Single changes in a nanobody designed against the toxin RelE

Target, the addiction module toxin RelE from Mucilaginibacter: MIYNFSISPKAIKEIQESGDWYEEKQIGLGYRFETQVAAKIESVRSNPFHYPLKGKYREANLPDFPFLILYEIDEVYKAITIASVFHTSRHPNKK

Starting nanobody, numbered sequentially rather than by an antibody scheme: DVQLQASGGGSVQAGGSLRLSCVASQNLKKPNVSGWYRQVPGSQRERVALILLDFASYAGSVEGRFTISRDNAKNSIYLQMNNLKPEDSAVYYCRASDDGTYWGQGTQVTVSS

Predicted complex (target, then binder):
Amino acid sequence: MIYNFSISPKAIKEIQESGDWYEEKQIGLGYRFETQVAAKIESVRSNPFHYPLKGKYREANLPDFPFLILYEIDEVYKAITIASVFHTSRHPNKK
Amino acid sequence: DVQLQASGGGSVQAGGSLRLSCVASQNLKKPNVSGWYRQVPGSQRERVALILLDFASYAGSVEGRFTISRDNAKNSIYLQMNNLKPEDSAVYYCRASDDGTYWGQGTQVTVSS
């Protein structure tokens, strides 16, 4: 079963800002980052309970970028909400 | 192998509208990410719009004025640009690939005040 999803305004902005930062470092690198984010979101939609629950949110990591995707599951509506996408060095208390 | 061709540029007065199109030379599988970029000579290329899966996002300078869309049946990505301003003048490029290797030739947009 594939869950429906939404991306919060905060997460959308984080994805865009990080993608722009990587693209400034190297043409095409921001696009690779965004592609991995999209692929990970698809993975979460297919298996939302796979990744560990850490407090309120579940955390999924990107394979080649030091970023985490924070999401929550609504089991009643079979939906996930992408709450944040952020660099792991900012993790513990800044999300 | 696959080329992306941006078109639909031109000259328009401030406040006007243009619709850019980006067509793949052959059938792309559903790209997870598509985007529009622009570049003024002497400046870095700027991302103006992104569609990630089914969600769109925009640079702050164009939010509310530009709309990105995708038609997978036509292998096409569009950028509807409304309420154009002189600072929107640039060469516009599109991208729609899983590996990020495809750039089409750009299309020039010129907005006169």

All structures and binding effects described here were computed and would need to be confirmed by experiment.

In the first design, the L52V variant was predicted to bind much less avidly than the current lead, then the starting nanobody. L52, in CDR2, had rested against target E34, V37 and A38, and no reliable binding arrangement emerged with valine. The shorter, branched side chain may have been unable to reach this helix surface.

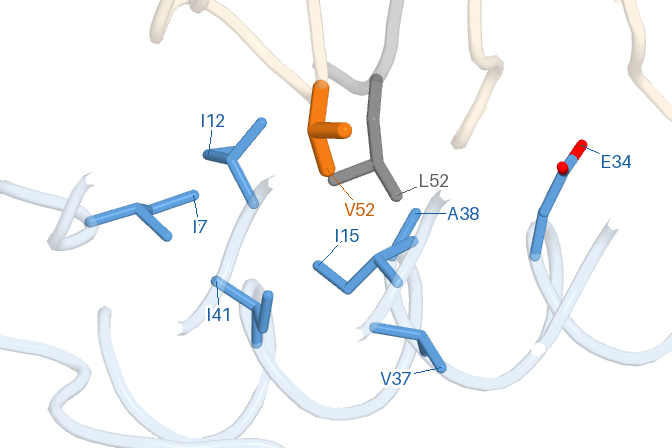
L52V near target E34, V37 and A38, with the old side chain in gray, the new one in orange and target residues in blue. The close-ups each come from a single predicted structure, whose polar contacts are dashed; only those that persist from model to model count as bonds in the text.

There was reason to expect that N32R, in CDR1, would make binding much weaker. Asparagine had touched target A38, whereas arginine lay against target T35, and binder R95 lost its salt bridge to target E23. The long side chain gained no charged partner and may have been too large for the site.

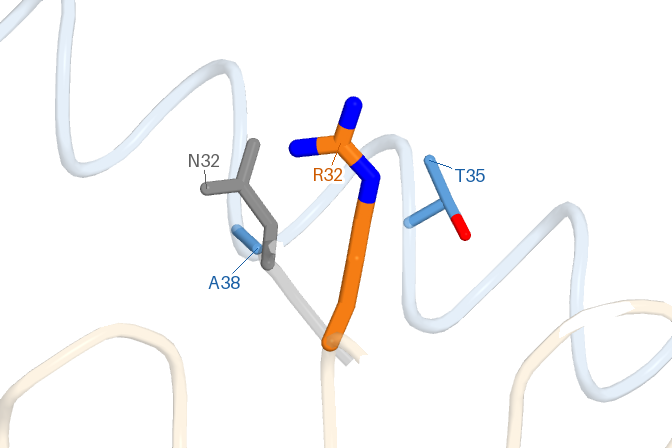
N32R with target T35 and A38.

In the S97I variant, the modelled bond with the target was about as strong as in the current lead. This CDR3 residue formed a hydrogen bond to target Y31 through its backbone, which isoleucine preserved. Binder L52 picked up target I15 while binder L53 lost target F5, and the change was not retained.

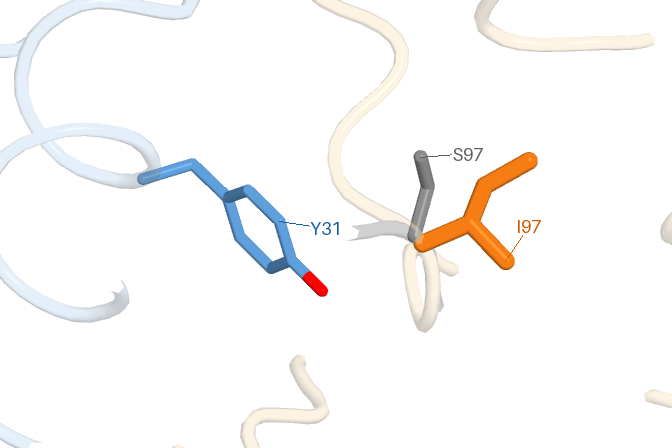
S97I beside target Y31.

For R95M, also in CDR3, predicted affinity declined sharply from the current lead. Methionine kept arginine's contact with target Y31 but could not form its salt bridge to target E23. The nanobody shifted, losing the S97 hydrogen bond and the contacts of V33 with target E34 and F55 with target S6. Arginine's charge or hydrogen bonding may have helped position it on this acidic surface.

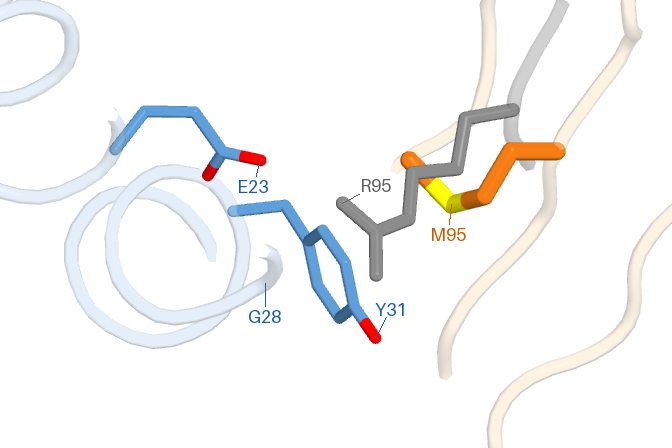
R95M with target E23, G28 and Y31.

The G100A variant, altered in CDR3, was likely to bind about as well as the current lead. Glycine had only grazed target Y31, and alanine made no consistent contact. Among the rearrangements nearby, binder R95 traded its salt bridge with target E23 for one with target E34, which binder R47 lost. These exchanges apparently balanced out, and glycine was kept.

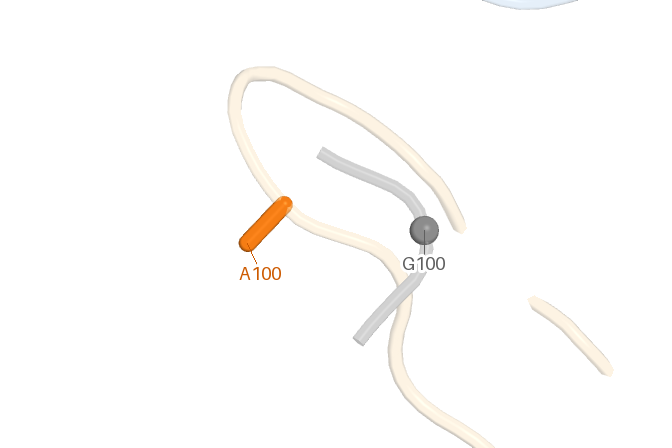
G100A, with the earlier binder superposed on the new model and no target residue near enough to show.

L53K, in CDR2, was expected to weaken binding greatly. Leucine had occupied a largely hydrophobic patch formed by target F5, A38, I41 and E42, and the lysine variant could not be placed on the target with confidence. The cost of bringing a charge into that patch probably outweighed any attraction to E42.

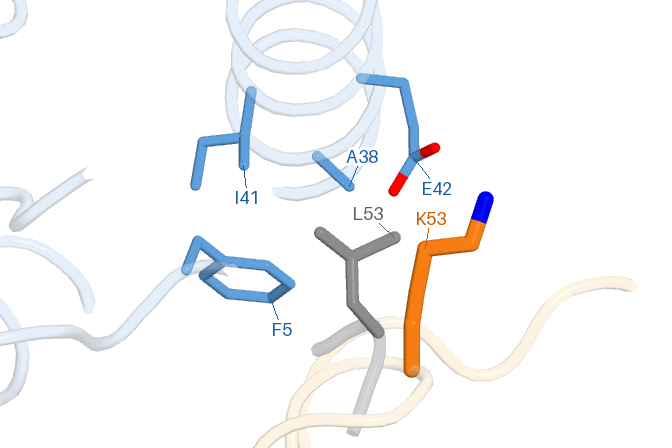
L53K with target F5, A38, I41 and E42.

With S97L, the computed interaction was roughly as strong as that of the current lead. As with isoleucine, the backbone hydrogen bond to target Y31 survived and binder L53 lost contact with target F5. The extra hydrophobic bulk found no new partner, and serine stayed.

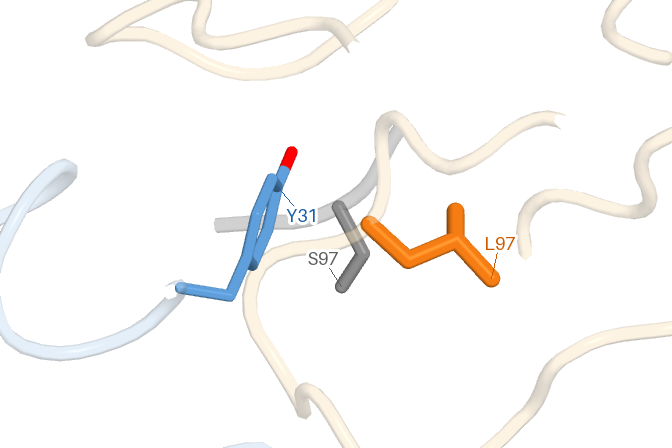
S97L beside target Y31.

Predicted affinity for L53T fell far below that of the current lead. No dependable complex was obtained to replace the one in which leucine met target F5, A38, I41 and E42. Threonine is uncharged but short and polar, so this patch seemed to need nonpolar bulk as well as neutrality.

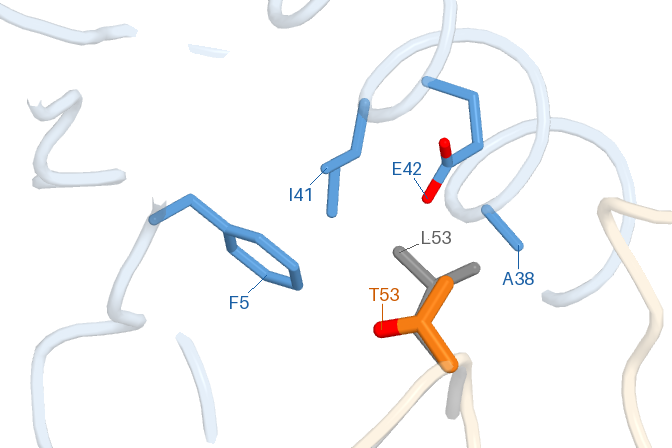
L53T with target F5, A38, I41 and E42.

The L53F variant was predicted to bind far more avidly than the current lead. Phenylalanine kept target F5, A38 and I41, gave up E42 and reached I7, suggesting that its ring better filled the hydrophobic space between strand and helix. The nanobody moved, bringing its Y37, R47 and L50 against target I27, E23 and Y31, respectively. Binder F55 left target F5 and S6, and binder R95 lost its salt bridge to target E23, so that pairing was evidently dispensable here. This design became the current lead.

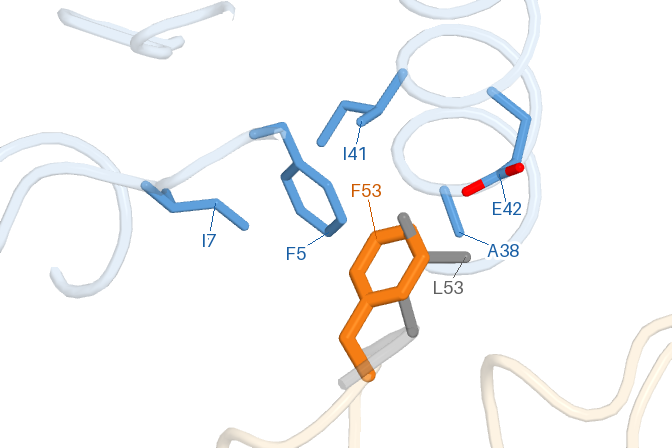
L53F with target F5, I7, A38, I41 and E42.

There was reason to expect that D98N, in CDR3, would make binding neither stronger nor weaker. Aspartate had brushed target T35, and asparagine was equally marginal near target Y31. The nanobody shifted, gaining contacts with target Q16 and E42 while losing others with target I27 and E23. The charge at this peripheral position seemed to matter little, and the change was set aside.

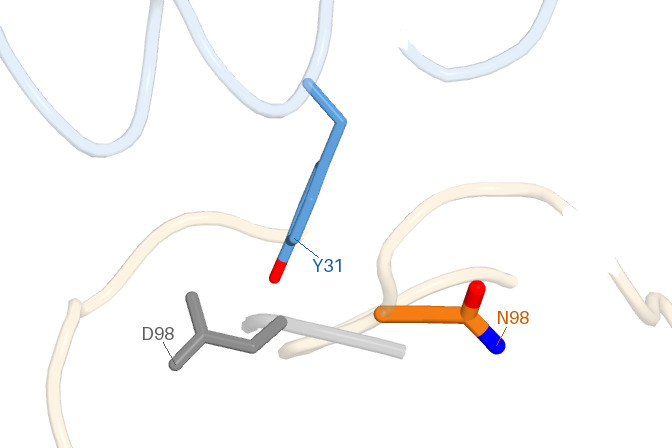
D98N near target Y31, with the earlier binder superposed on the new model.

In the T101D variant, the modelled bond with the target was stronger than in the current lead. This CDR3 threonine had made no lasting contact and aspartate only skimmed target Y31, so direct contacts did not explain the gain. It may have arisen elsewhere: binder K30 formed a salt bridge with target E42, and binder S97 added a side-chain hydrogen bond to target Y31. Binder Q44 also replaced R45 against target I27, while binder V33 left target E34. The design carrying L53F and T101D became the current lead.

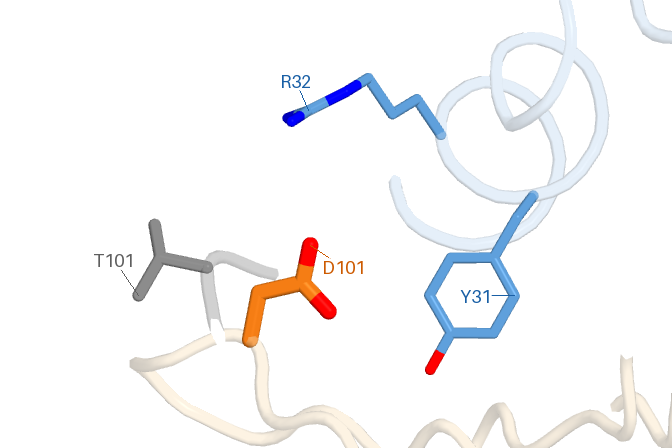
T101D with target Y31 and R32, the earlier binder superposed on the new model.

For L52Y, predicted affinity dropped steeply from the current lead. Leucine by then sat against target I15 and A38, and tyrosine yielded no convincing bound structure. Together with L52V, this suggested a closely fitted site, for which valine was too short and tyrosine too large or polar.

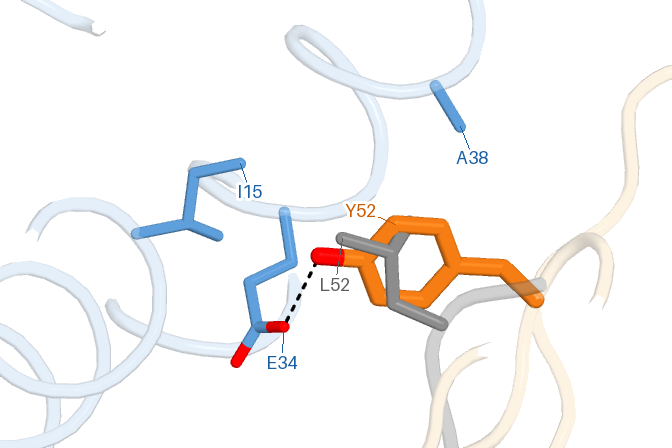
L52Y with target I15, E34 and A38.

The S97R variant was likely to bind much less avidly than the current lead. Arginine kept the backbone hydrogen bond and packing with target Y31 and reached target T35, but serine's side-chain hydrogen bond disappeared, as did the salt bridge from binder K30 to target E42. A salt bridge from binder R47 to target E34 apparently did not compensate. Serine's hydroxyl may have acquired a role it lacked when isoleucine and leucine were tolerated.

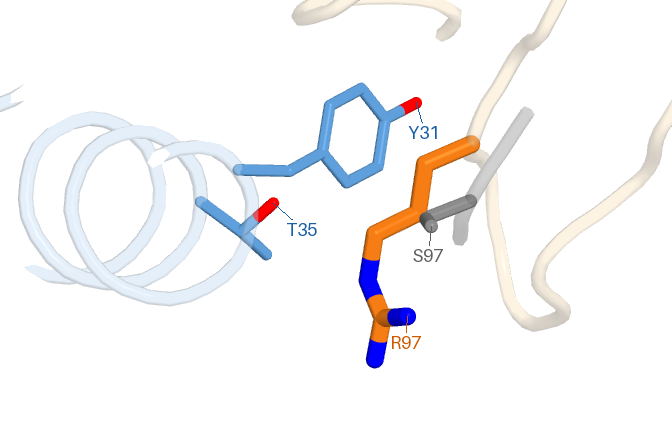
S97R with target Y31 and T35.

A56L, in CDR2, was expected to make binding much weaker. The alanine backbone had formed a hydrogen bond to target Q16, whereas leucine scarcely met that residue. Binder R47 gained the salt bridge to target E34, and R45 replaced Q44 against target I27. The larger side chain may have kept the backbone from approaching Q16 closely.

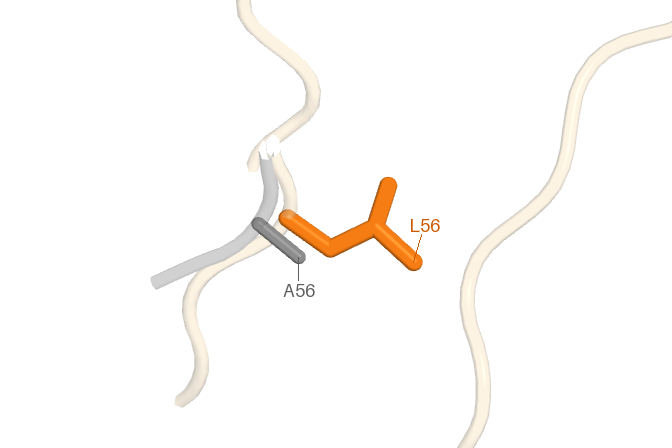
A56L, with no target residue near enough to show.

In the F55D variant, the computed interaction was far weaker than in the current lead. This CDR2 phenylalanine had covered target I7 and I12, but aspartate touched only I12, with the same rearrangements elsewhere as in A56L. A small, charged side chain was probably a poor substitute for an aromatic ring against isoleucines.

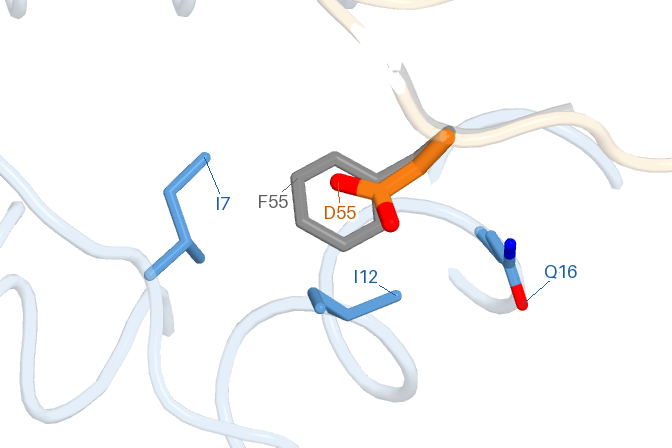
F55D with target I7, I12 and Q16.

Predicted affinity for A56N declined from the current lead, though less severely than for A56L. The backbone hydrogen bond to target Q16 again gave way to a faint contact. Binder K30 lost its salt bridge to target E42, while binder R47 gained one to target E34. Polar and nonpolar replacements thus lost the same hydrogen bond, which pointed to size as the likely constraint.

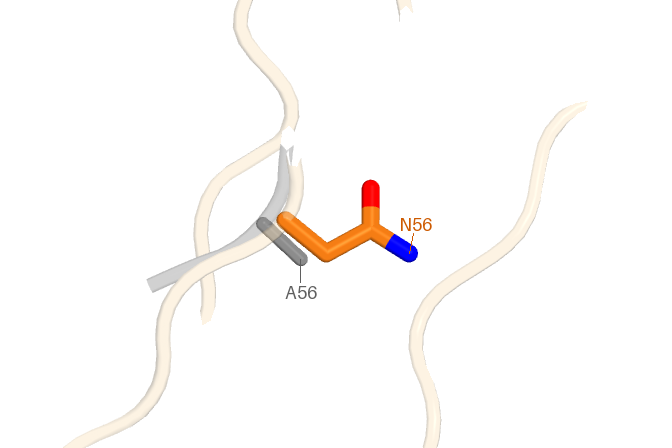
A56N, with no target residue near enough to show.

The S97F variant was predicted to bind less avidly than the current lead. Like arginine, phenylalanine retained the backbone hydrogen bond and packing with target Y31 and extended to target T35, but lacked serine's side-chain hydrogen bond. Binder V33 and R47 gained contacts with target E34, and the K30 salt bridge survived, which may explain why the loss was milder than with arginine.

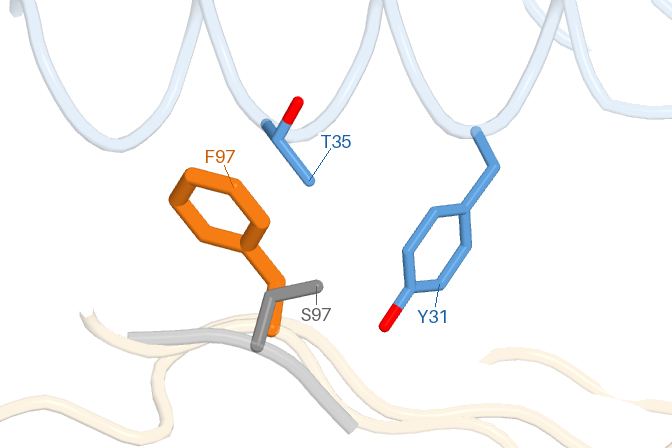
S97F with target Y31 and T35.

There was reason to expect that N32E would make binding much weaker. Asparagine had only lightly touched target A38 and E42, whereas glutamate lay against both, placing its negative charge near that of E42. Repulsion probably outweighed the contacts that binder V33 and R47 gained with target E34.

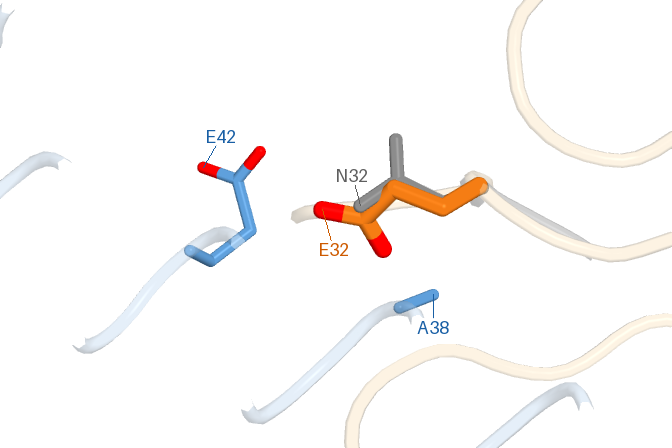
N32E with target A38 and E42.

The best design overall carried L53F and T101D, was predicted to bind far more strongly than the starting nanobody, and had a confidently modelled interface. Its sequence was: DVQLQASGGGSVQAGGSLRLSCVASQNLKKPNVSGWYRQVPGSQRERVALILFDFASYAGSVEGRFTISRDNAKNSIYLQMNNLKPEDSAVYYCRASDDGDYWGQGTQVTVSS

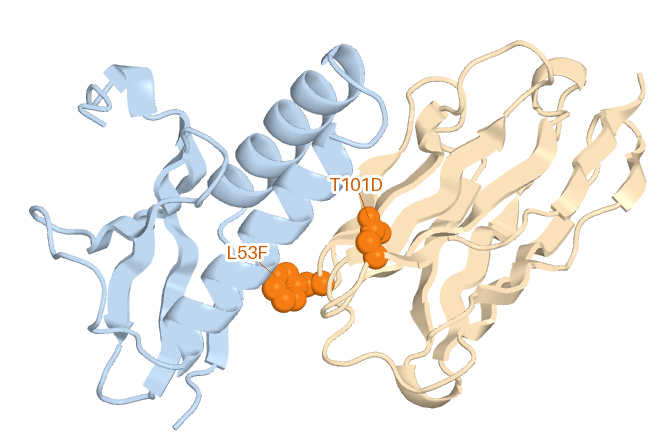
The final complex, with the target in pale blue, the binder in pale orange and the side chains that differ from the start as orange spheres.

Taken together, the predictions favored a hydrophobic CDR2 core: phenylalanine at 53 against target F5, I7, A38 and I41, leucine at 52 against target I15 and A38, and phenylalanine at 55 against target I7 and I12. Small residues were preferred at the hydrogen-bonding sites, with alanine at 56 for target Q16 and, in the final interface, serine at 97 for target Y31. Binder V33, L50 and R95 also met that tyrosine, and arginine was preferred to methionine at 95. Binder K30 and R47 supplied positive charges for target E42 and D20, while aspartate at 101 appeared to help indirectly. The predictions argued against charged or small polar residues in the hydrophobic core, a shorter or bulkier residue at 52, enlargement of 56 or 97 in the final design, and a long charged side chain of either sign at 32.